Interviewer: The starting design is a nanobody against a ubiquitin-like domain-containing protein from Didymodactylos carnosus.

Nanobody: QVQLVESGGGLVQPGGSLRLSCAASGSTGIVIYNGWYRQAPGKQRELVAHITNPGRINYADSVKGRFTISRDNAKNTVYLQMNSLKPEDTAVYYCNEILWSGGDTYFRIGDPDTSWGQGTQVTVSS

Target: MALVDTAVYFDYSIKMIQLRPSDKLFDIENTLKNDLEVDMNVHHIQFFDNRVGKYVNLDENYFNGANELLLWSKNAIIELQVVSQQEQQQQQQGIDIIF

Backbone model:
């Protein structure tokens, strides 16, 4: 069972991690907390969905495992970005976010 | 080993345009980041524009609306279209590329240990 290569953009950095194909939102959040010390109380995870050409908020109803995110990804890499609540509000107003 | 070669720099009058190119050869692995940086004499290298795979783009405030970054994946080439050039844009422009070849790795954006070109001089003067 192949691990899923994932790029995580956060705080002017790129961290390459590997997820399990069955990983759900909770598993991904735990990985980011442990590996990047992300405070999920004030941050959200966004995924670049190649089907729509933009970052979307991940929630538990969006996908059934990281294998689905991989299918919707470009170049066989899941691309995630970690944004603060303030940055998310800026996106909803059309304001660019610099990661 | 990756080699990045910038081209397209030169001398131009204020208000003019230049298009920089950054051609990558010898790439192995997956491109996860491309960036254009610049460094004027006596100043620190600063970010101008960058683009990620699959295509998120950011610009420095000083160039928004005047500069456009783009990537041609088939040619392994990144471009910087520079319009409405000002004397303050005078600098050596460097391209940057981050390649990932597997494993758990960490990259700081702008890190000198990633792939960089030799630079191309842009001079904006009347």
């Amino acid at each position: 069972m192949a691990l899923v290569d994932t790029a995580v953009y956060f705080d002017y950095s790129i961290k390459m991690i590997q997820l399990r194909p069955s990983d759900k939102l909770f598993d991904i959040e735990n990985t980011l907390k442990n590996d990047l010390e992300v405070d999920m109380n004030v941050h959200h995870i966004q995924f670049f969905d190649n089907r729509v050409g933009k970052y979307v908020n991940l929630d538990e109803n969006y996908f059934n495992g990281a294998n689905e995110l991989l299918l919707w990804s470009k170049n066989a890499i899941i691309e995630l970005q970690v944004v603060s609540q303030q940055e998310q509000q800026q996106q909803q107003q059309g304001i660019d976010i610099i990661f | 080993q990756v080699q990045l070669v910038e081209s397209g720099g030169g001398l131009v009058q204020p208000g003019g345009s230049l298009r920089l190119s950054c051609a990558a050869s010898g790439s192995t692995g997956i491109v996860i980041y491309n960036g254009w940086y610049r460094q004027a004499p006596g100043k620190q290298r600063e970010l101008v524009a960058h683009i990620t795979n699959p295509g998120r783009i950011n610009y420095a405030d000083s160039v928004k609306g005047r500069f456009t970054i783009s990537r041609d994946n088939a040619k392994n080439t990144v471009y910087l279209q520079m319009n409405s050039l000002k004397p303050e844009d005078t600098a050596v422009y460097y391209c940057n590329e981050i390649l990932w070849s597997g494993g758990d790795t960490y990259f700081r954006i702008g890190d000198p240990d990633t792939s960089w070109g030799q630079g191309t001089q842009v001079t904006v003067s009347s």

How does it sit?

Designer: Its CDR3 pairs backbone to backbone with target Y12, I14 and M16, along a strand. CDR1 rests against target I14, M16 and I77, while CDR2 reaches target N75, E79 and the tail ending at F99. Numbering is sequential along each chain, and residues are the binder's unless marked as target. All structures and binding effects here are computed, with none tested experimentally.

Interviewer: How does H50->W fare against the starting design?

Designer: Far worse, by prediction. H50 in CDR2 only grazes target F99, and with tryptophan no reliable binding pose emerges. There may be no room for the larger ring.

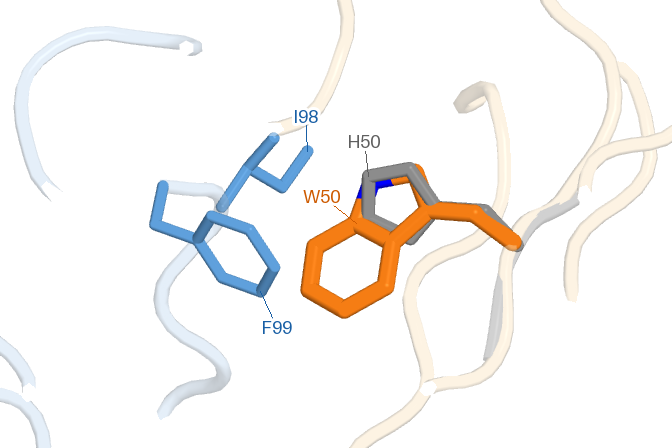
H50->W is overlaid on the earlier pose, with the old side chain gray, the new one orange, and target I98 and F99 blue. Dashes in these pictures mark polar contacts in a single prediction; a bond that most other predictions lack is treated as absent in the text.

Interviewer: Is T105->M + R108->V an improvement or a regression?

Designer: Neither; predicted binding is on par. Methionine keeps the backbone hydrogen bond to target M16 and adds packing there, but position 108 and Y106 both lose hydrogen bonds to target S13. These CDR3 gains and losses may cancel, and the starting design remains the running best.

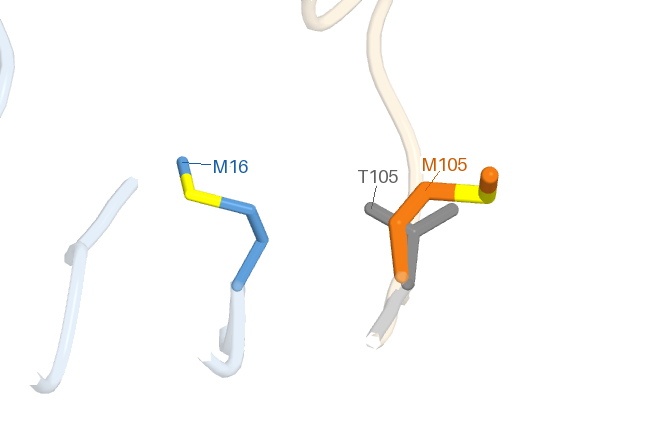
T105->M is shown beside target M16.

Interviewer: Hypothetically, would Y59->F leave this nanobody worse at binding the target, or better?

Designer: Neither, as modelled. Neither ring makes a lasting target contact from this CDR2 position, so the hydroxyl seems dispensable in this design.

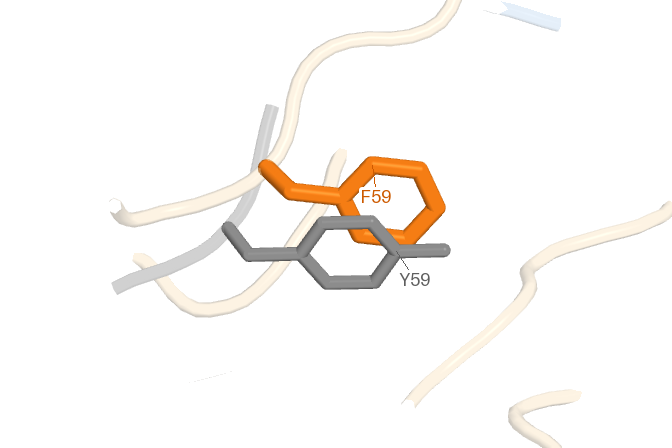
Y59->F is shown with no target residue close enough to draw.

Interviewer: What does F107->R + I109->N do to binding?

Designer: Predicted binding becomes far weaker. These CDR3 residues bond to the backbone of target I14 and Y12, and I109 nestles against target Y12, I14 and F99. The variant has no dependable pose. Polar side chains probably suit this hydrophobic patch poorly, though the trial cannot separate the changes.

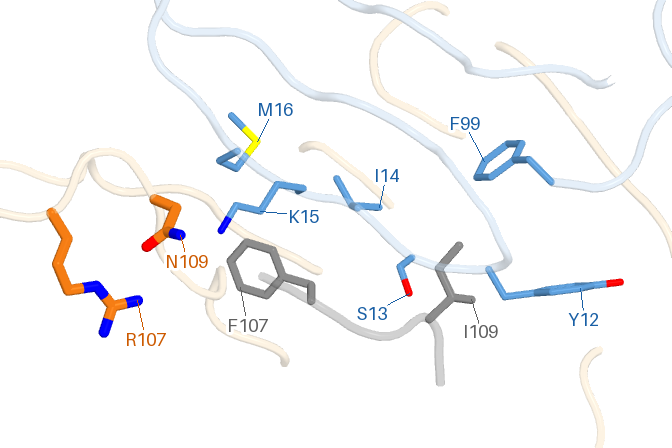
F107->R + I109->N is overlaid on the earlier pose near target Y12, I14, M16 and F99.

Interviewer: If the running best acquires T105->Q, which way does binding move?

Designer: Upward, by prediction, so the change is carried forward. Glutamine keeps threonine's backbone bond to target M16, and nearby F107 gains packing against target I14. That packing also appears with T105->M + R108->V without a net benefit, so the contacts leave the gain largely unexplained.

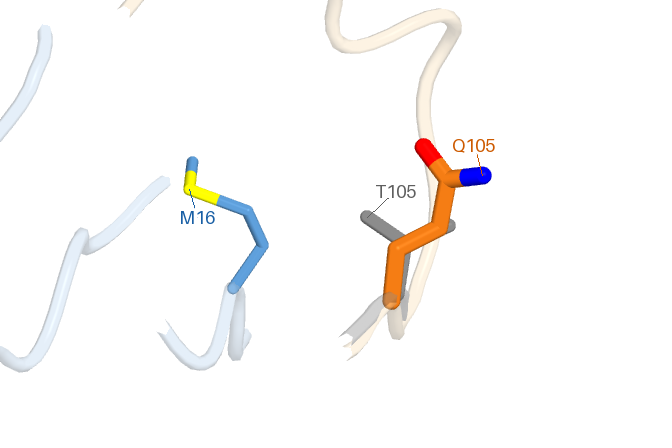
T105->Q is shown beside target M16.

Interviewer: How does P54->L fare against the running best?

Designer: It is predicted to fare better, and is kept. Proline in CDR2 touches target F48, K74 and E79. Leucine touches target F48, N75 and E79, and its backbone hydrogen-bonds to that glutamate. Replacing proline frees a backbone NH and relaxes the loop's geometry, which may explain the gain. N53 also settles against target I77.

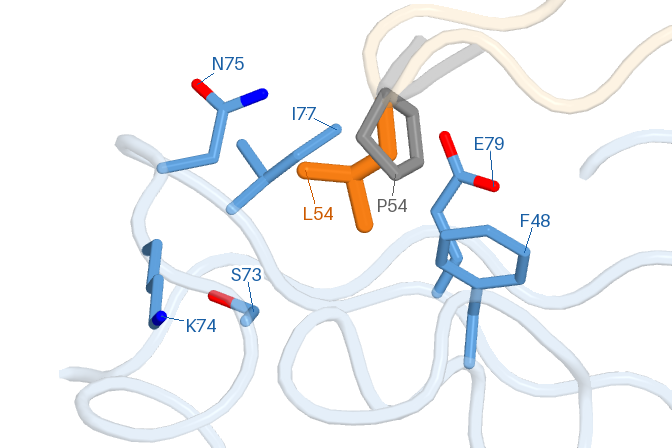
P54->L is shown with target F48, K74, N75 and E79.

Interviewer: Is Y106->D + F107->L an improvement or a regression?

Designer: A predicted regression. Aspartate forms a salt bridge with target K15 but gives up tyrosine's hydrogen bond and packing with target S13. Leucine keeps the backbone bond to target I14 without the ring's packing, and N53 loses its contacts with target N75 and I77. The new charge pair apparently cannot cover the combined losses.

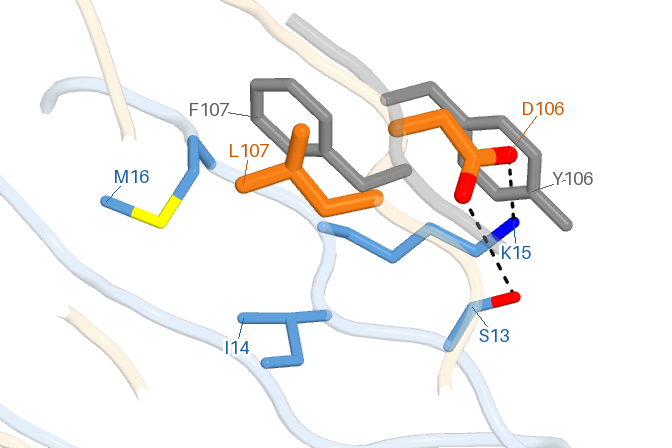
Y106->D + F107->L is shown along target S13, I14, K15 and M16.

Interviewer: Would the nanobody be a weaker or a stronger binder with Y33->W + N53->Y?

Designer: Stronger, as modelled, and both changes join the running best. In CDR1, tryptophan keeps tyrosine's contact with target I14 and trades target F99 for Y9. In CDR2, tyrosine replaces a hydrogen bond to target N75 with packing, while still touching target I77 and bonding through its backbone to target E79. Tail contacts shift too, with L47 reaching target I98, and N58 and Y59 reaching target D96. Larger aromatic surfaces may fit more snugly, but neither change can take the credit alone.

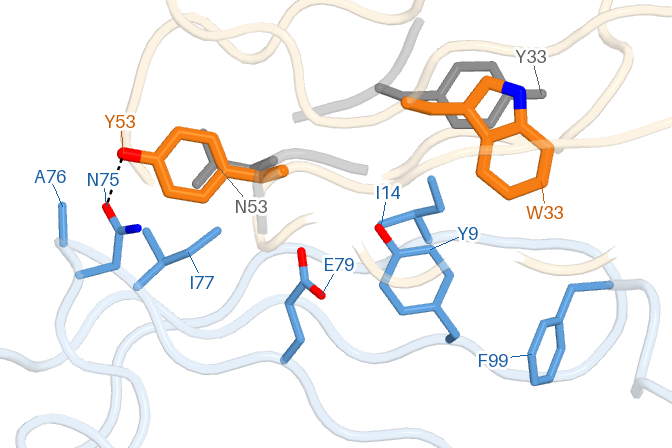
Y33->W + N53->Y is shown with target Y9, I14, N75, I77 and E79.

Interviewer: What consequence does I57->D have?

Designer: Essentially none for predicted binding. Both side chains only skim target D96, so this CDR2 position seems too peripheral for the added negative charge to matter.

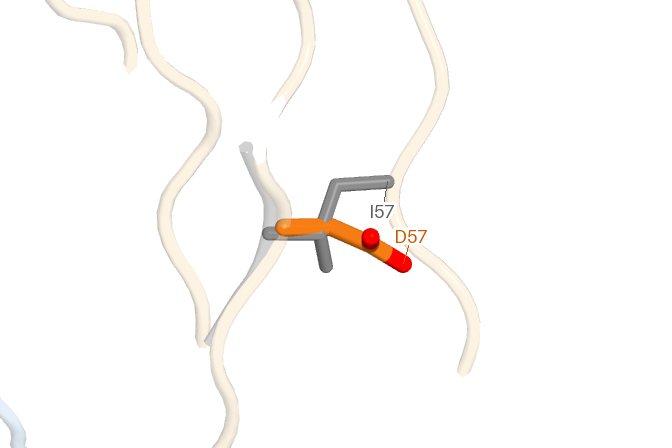
I57->D is shown with no target residue near enough to draw.

Interviewer: Which way does binding move with F107->I?

Designer: It is expected to stay flat. The backbone bond to target I14 survives while the packing there goes, and I30 and Q105 pick up packing elsewhere. The aromatic ring therefore looks optional.

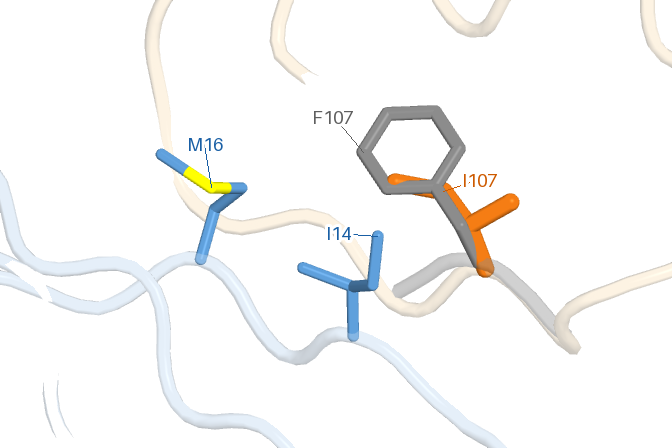
F107->I is shown beside target I14 and M16.

Interviewer: How does F107->P fare?

Designer: Far worse, in the prediction. Proline loses both the backbone bond and the packing with target I14, and the bond from Q105 to target M16 disappears too. Since isoleucine is tolerated here, the likely cause is the backbone: proline has no NH to donate and disrupts strand pairing.

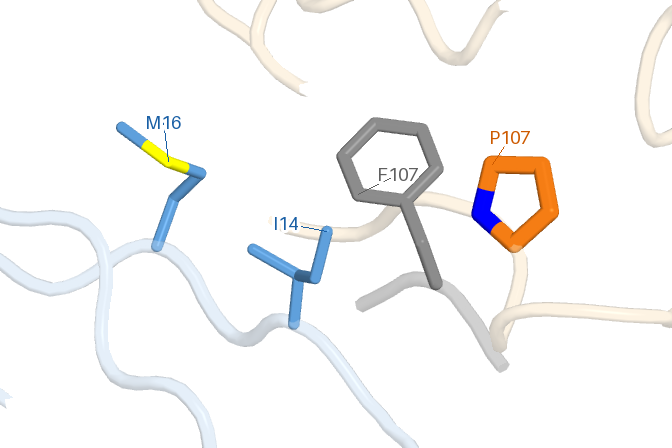
F107->P is shown beside target I14 and M16.

Interviewer: Is R56->S an improvement or a regression?

Designer: Neither; it is computed to perform on par. Serine lies against target F48 and Y55 as arginine does, suggesting that this CDR2 position needs neither length nor positive charge.

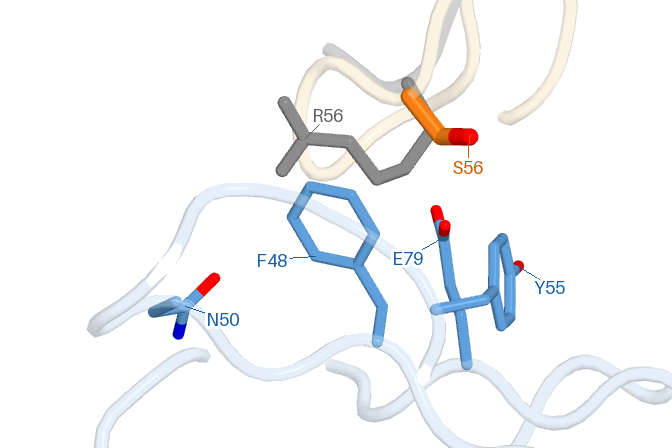
R56->S is shown with target F48, N50, Y55 and E79.

Interviewer: Hypothetically, would I109->V loosen or tighten the nanobody's hold on the target?

Designer: Neither, by prediction. Valine preserves the backbone bond to target Y12 and the packing against target Y12, S13, I14 and F99. A slightly smaller branched hydrophobic residue seems sufficient.

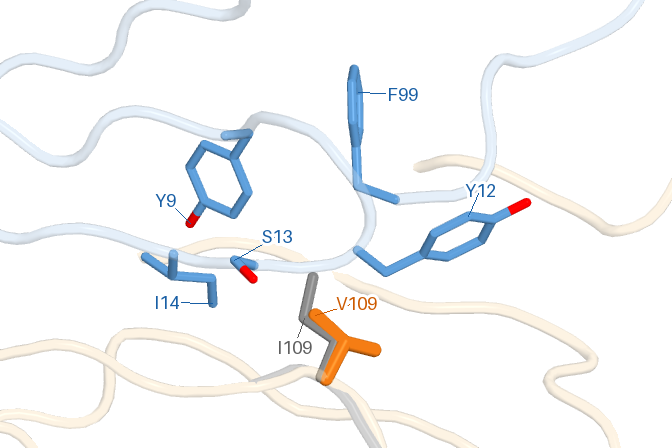
I109->V is shown with target Y12, S13, I14 and F99.

Interviewer: What does the binder change I98->T do?

Designer: Modelled binding becomes far weaker, with no trustworthy pose. This CDR3 isoleucine only brushes target I14, so direct contacts do not explain the loss. It may support the loop's shape.

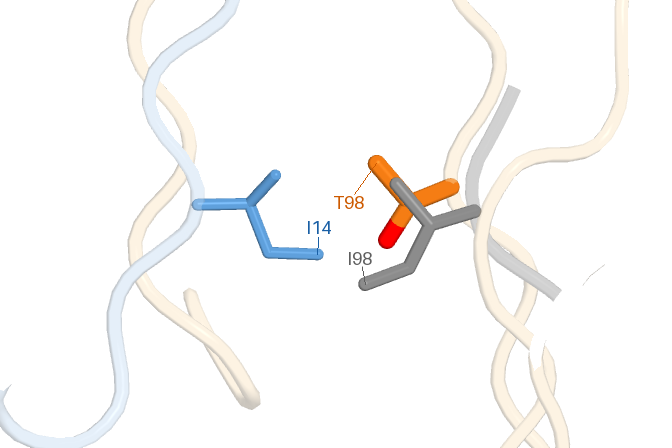
The binder's I98->T is shown near target I14.

Interviewer: Where does binding go with Y53->F + I109->S?

Designer: Sharply downward, by prediction. Y53 lies against target N75 and I77, and I109 against the hydrophobic patch around target I14, but the variant cannot be placed reliably. I suspect serine, since the other variant with a polar residue at 109 fares similarly, though the lost tyrosine hydroxyl could contribute.

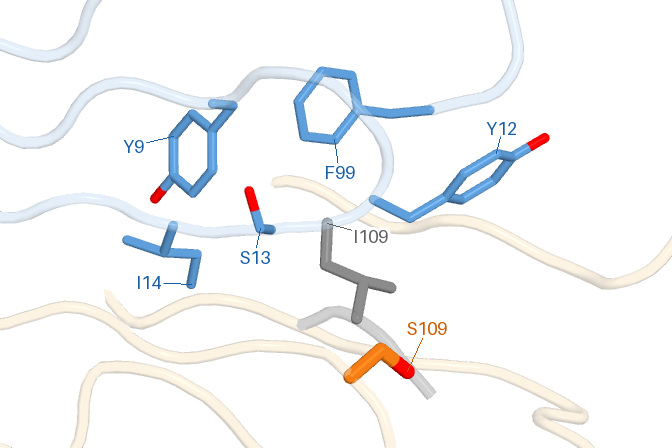
I109->S is shown with target Y9, Y12, I14 and F99.

Interviewer: How does L54->M fare?

Designer: About equally, as modelled, so leucine stays. Methionine retains the packing against target N75 and E79 and the backbone bond, and also reaches target S73. That fits the idea that a hydrophobic residue with a free backbone NH serves here.

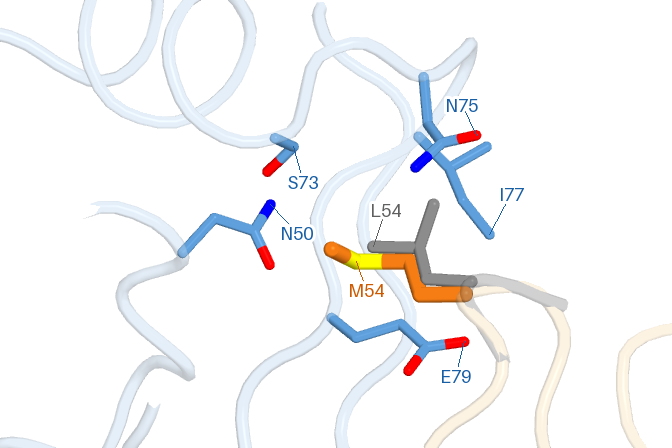
L54->M is shown with target S73, N75, I77 and E79.

Interviewer: Is N58->K an improvement or a regression?

Designer: Neither; predicted binding is on par, so it is not kept. Asparagine in CDR2 touches target D96. Lysine adds packing against target Y55 and F99, plus hydrogen bonds to target Q81 and the backbone of target I97. The cost of ordering and desolvating a lysine may offset these contacts.

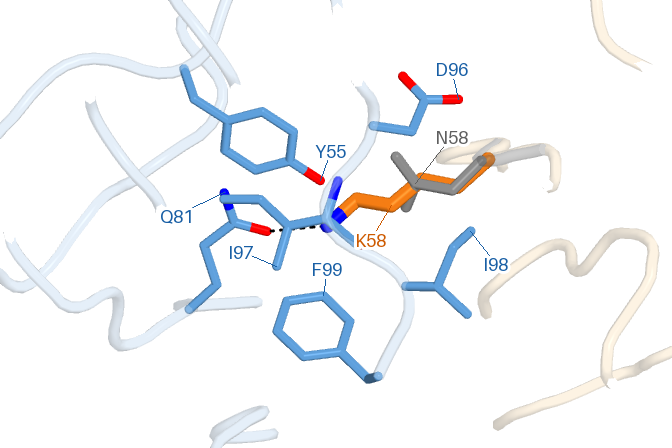
N58->K is shown with target Y55, Q81, D96, I97 and F99.

Interviewer: Which design is best overall?

Designer: The one carrying Y33->W + N53->Y + P54->L + T105->Q. It is predicted to bind far better than the start, with a confidently modelled interface.

Its sequence: QVQLVESGGGLVQPGGSLRLSCAASGSTGIVIWNGWYRQAPGKQRELVAHITYLGRINYADSVKGRFTISRDNAKNTVYLQMNSLKPEDTAVYYCNEILWSGGDQYFRIGDPDTSWGQGTQVTVSS

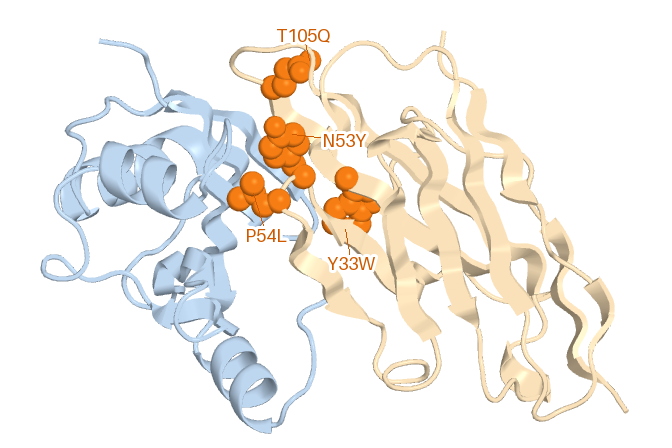
The final complex shows the target in pale blue and the binder in pale orange, with side chains that differ from the start as orange spheres.

Interviewer: What does this target want from a binder?

Designer: The predictions favor a CDR3 whose positions 105, 107 and 109 pair with the backbone of target M16, I14 and Y12. They favor glutamine at 105, phenylalanine or isoleucine at 107, and isoleucine or valine at 109. Alongside, they favor W33 and Y53 together, covering target Y9, I14, N75 and I77, and leucine or methionine at 54, with its backbone bonded to target E79. Positions 56 to 59 tolerate the changes tried without gaining from them.

The predictions argue against proline at 107, tryptophan at 50, threonine at binder position 98, and Y106->D + F107->L. Polar residues at 109 also look best avoided, although that evidence comes only from paired changes.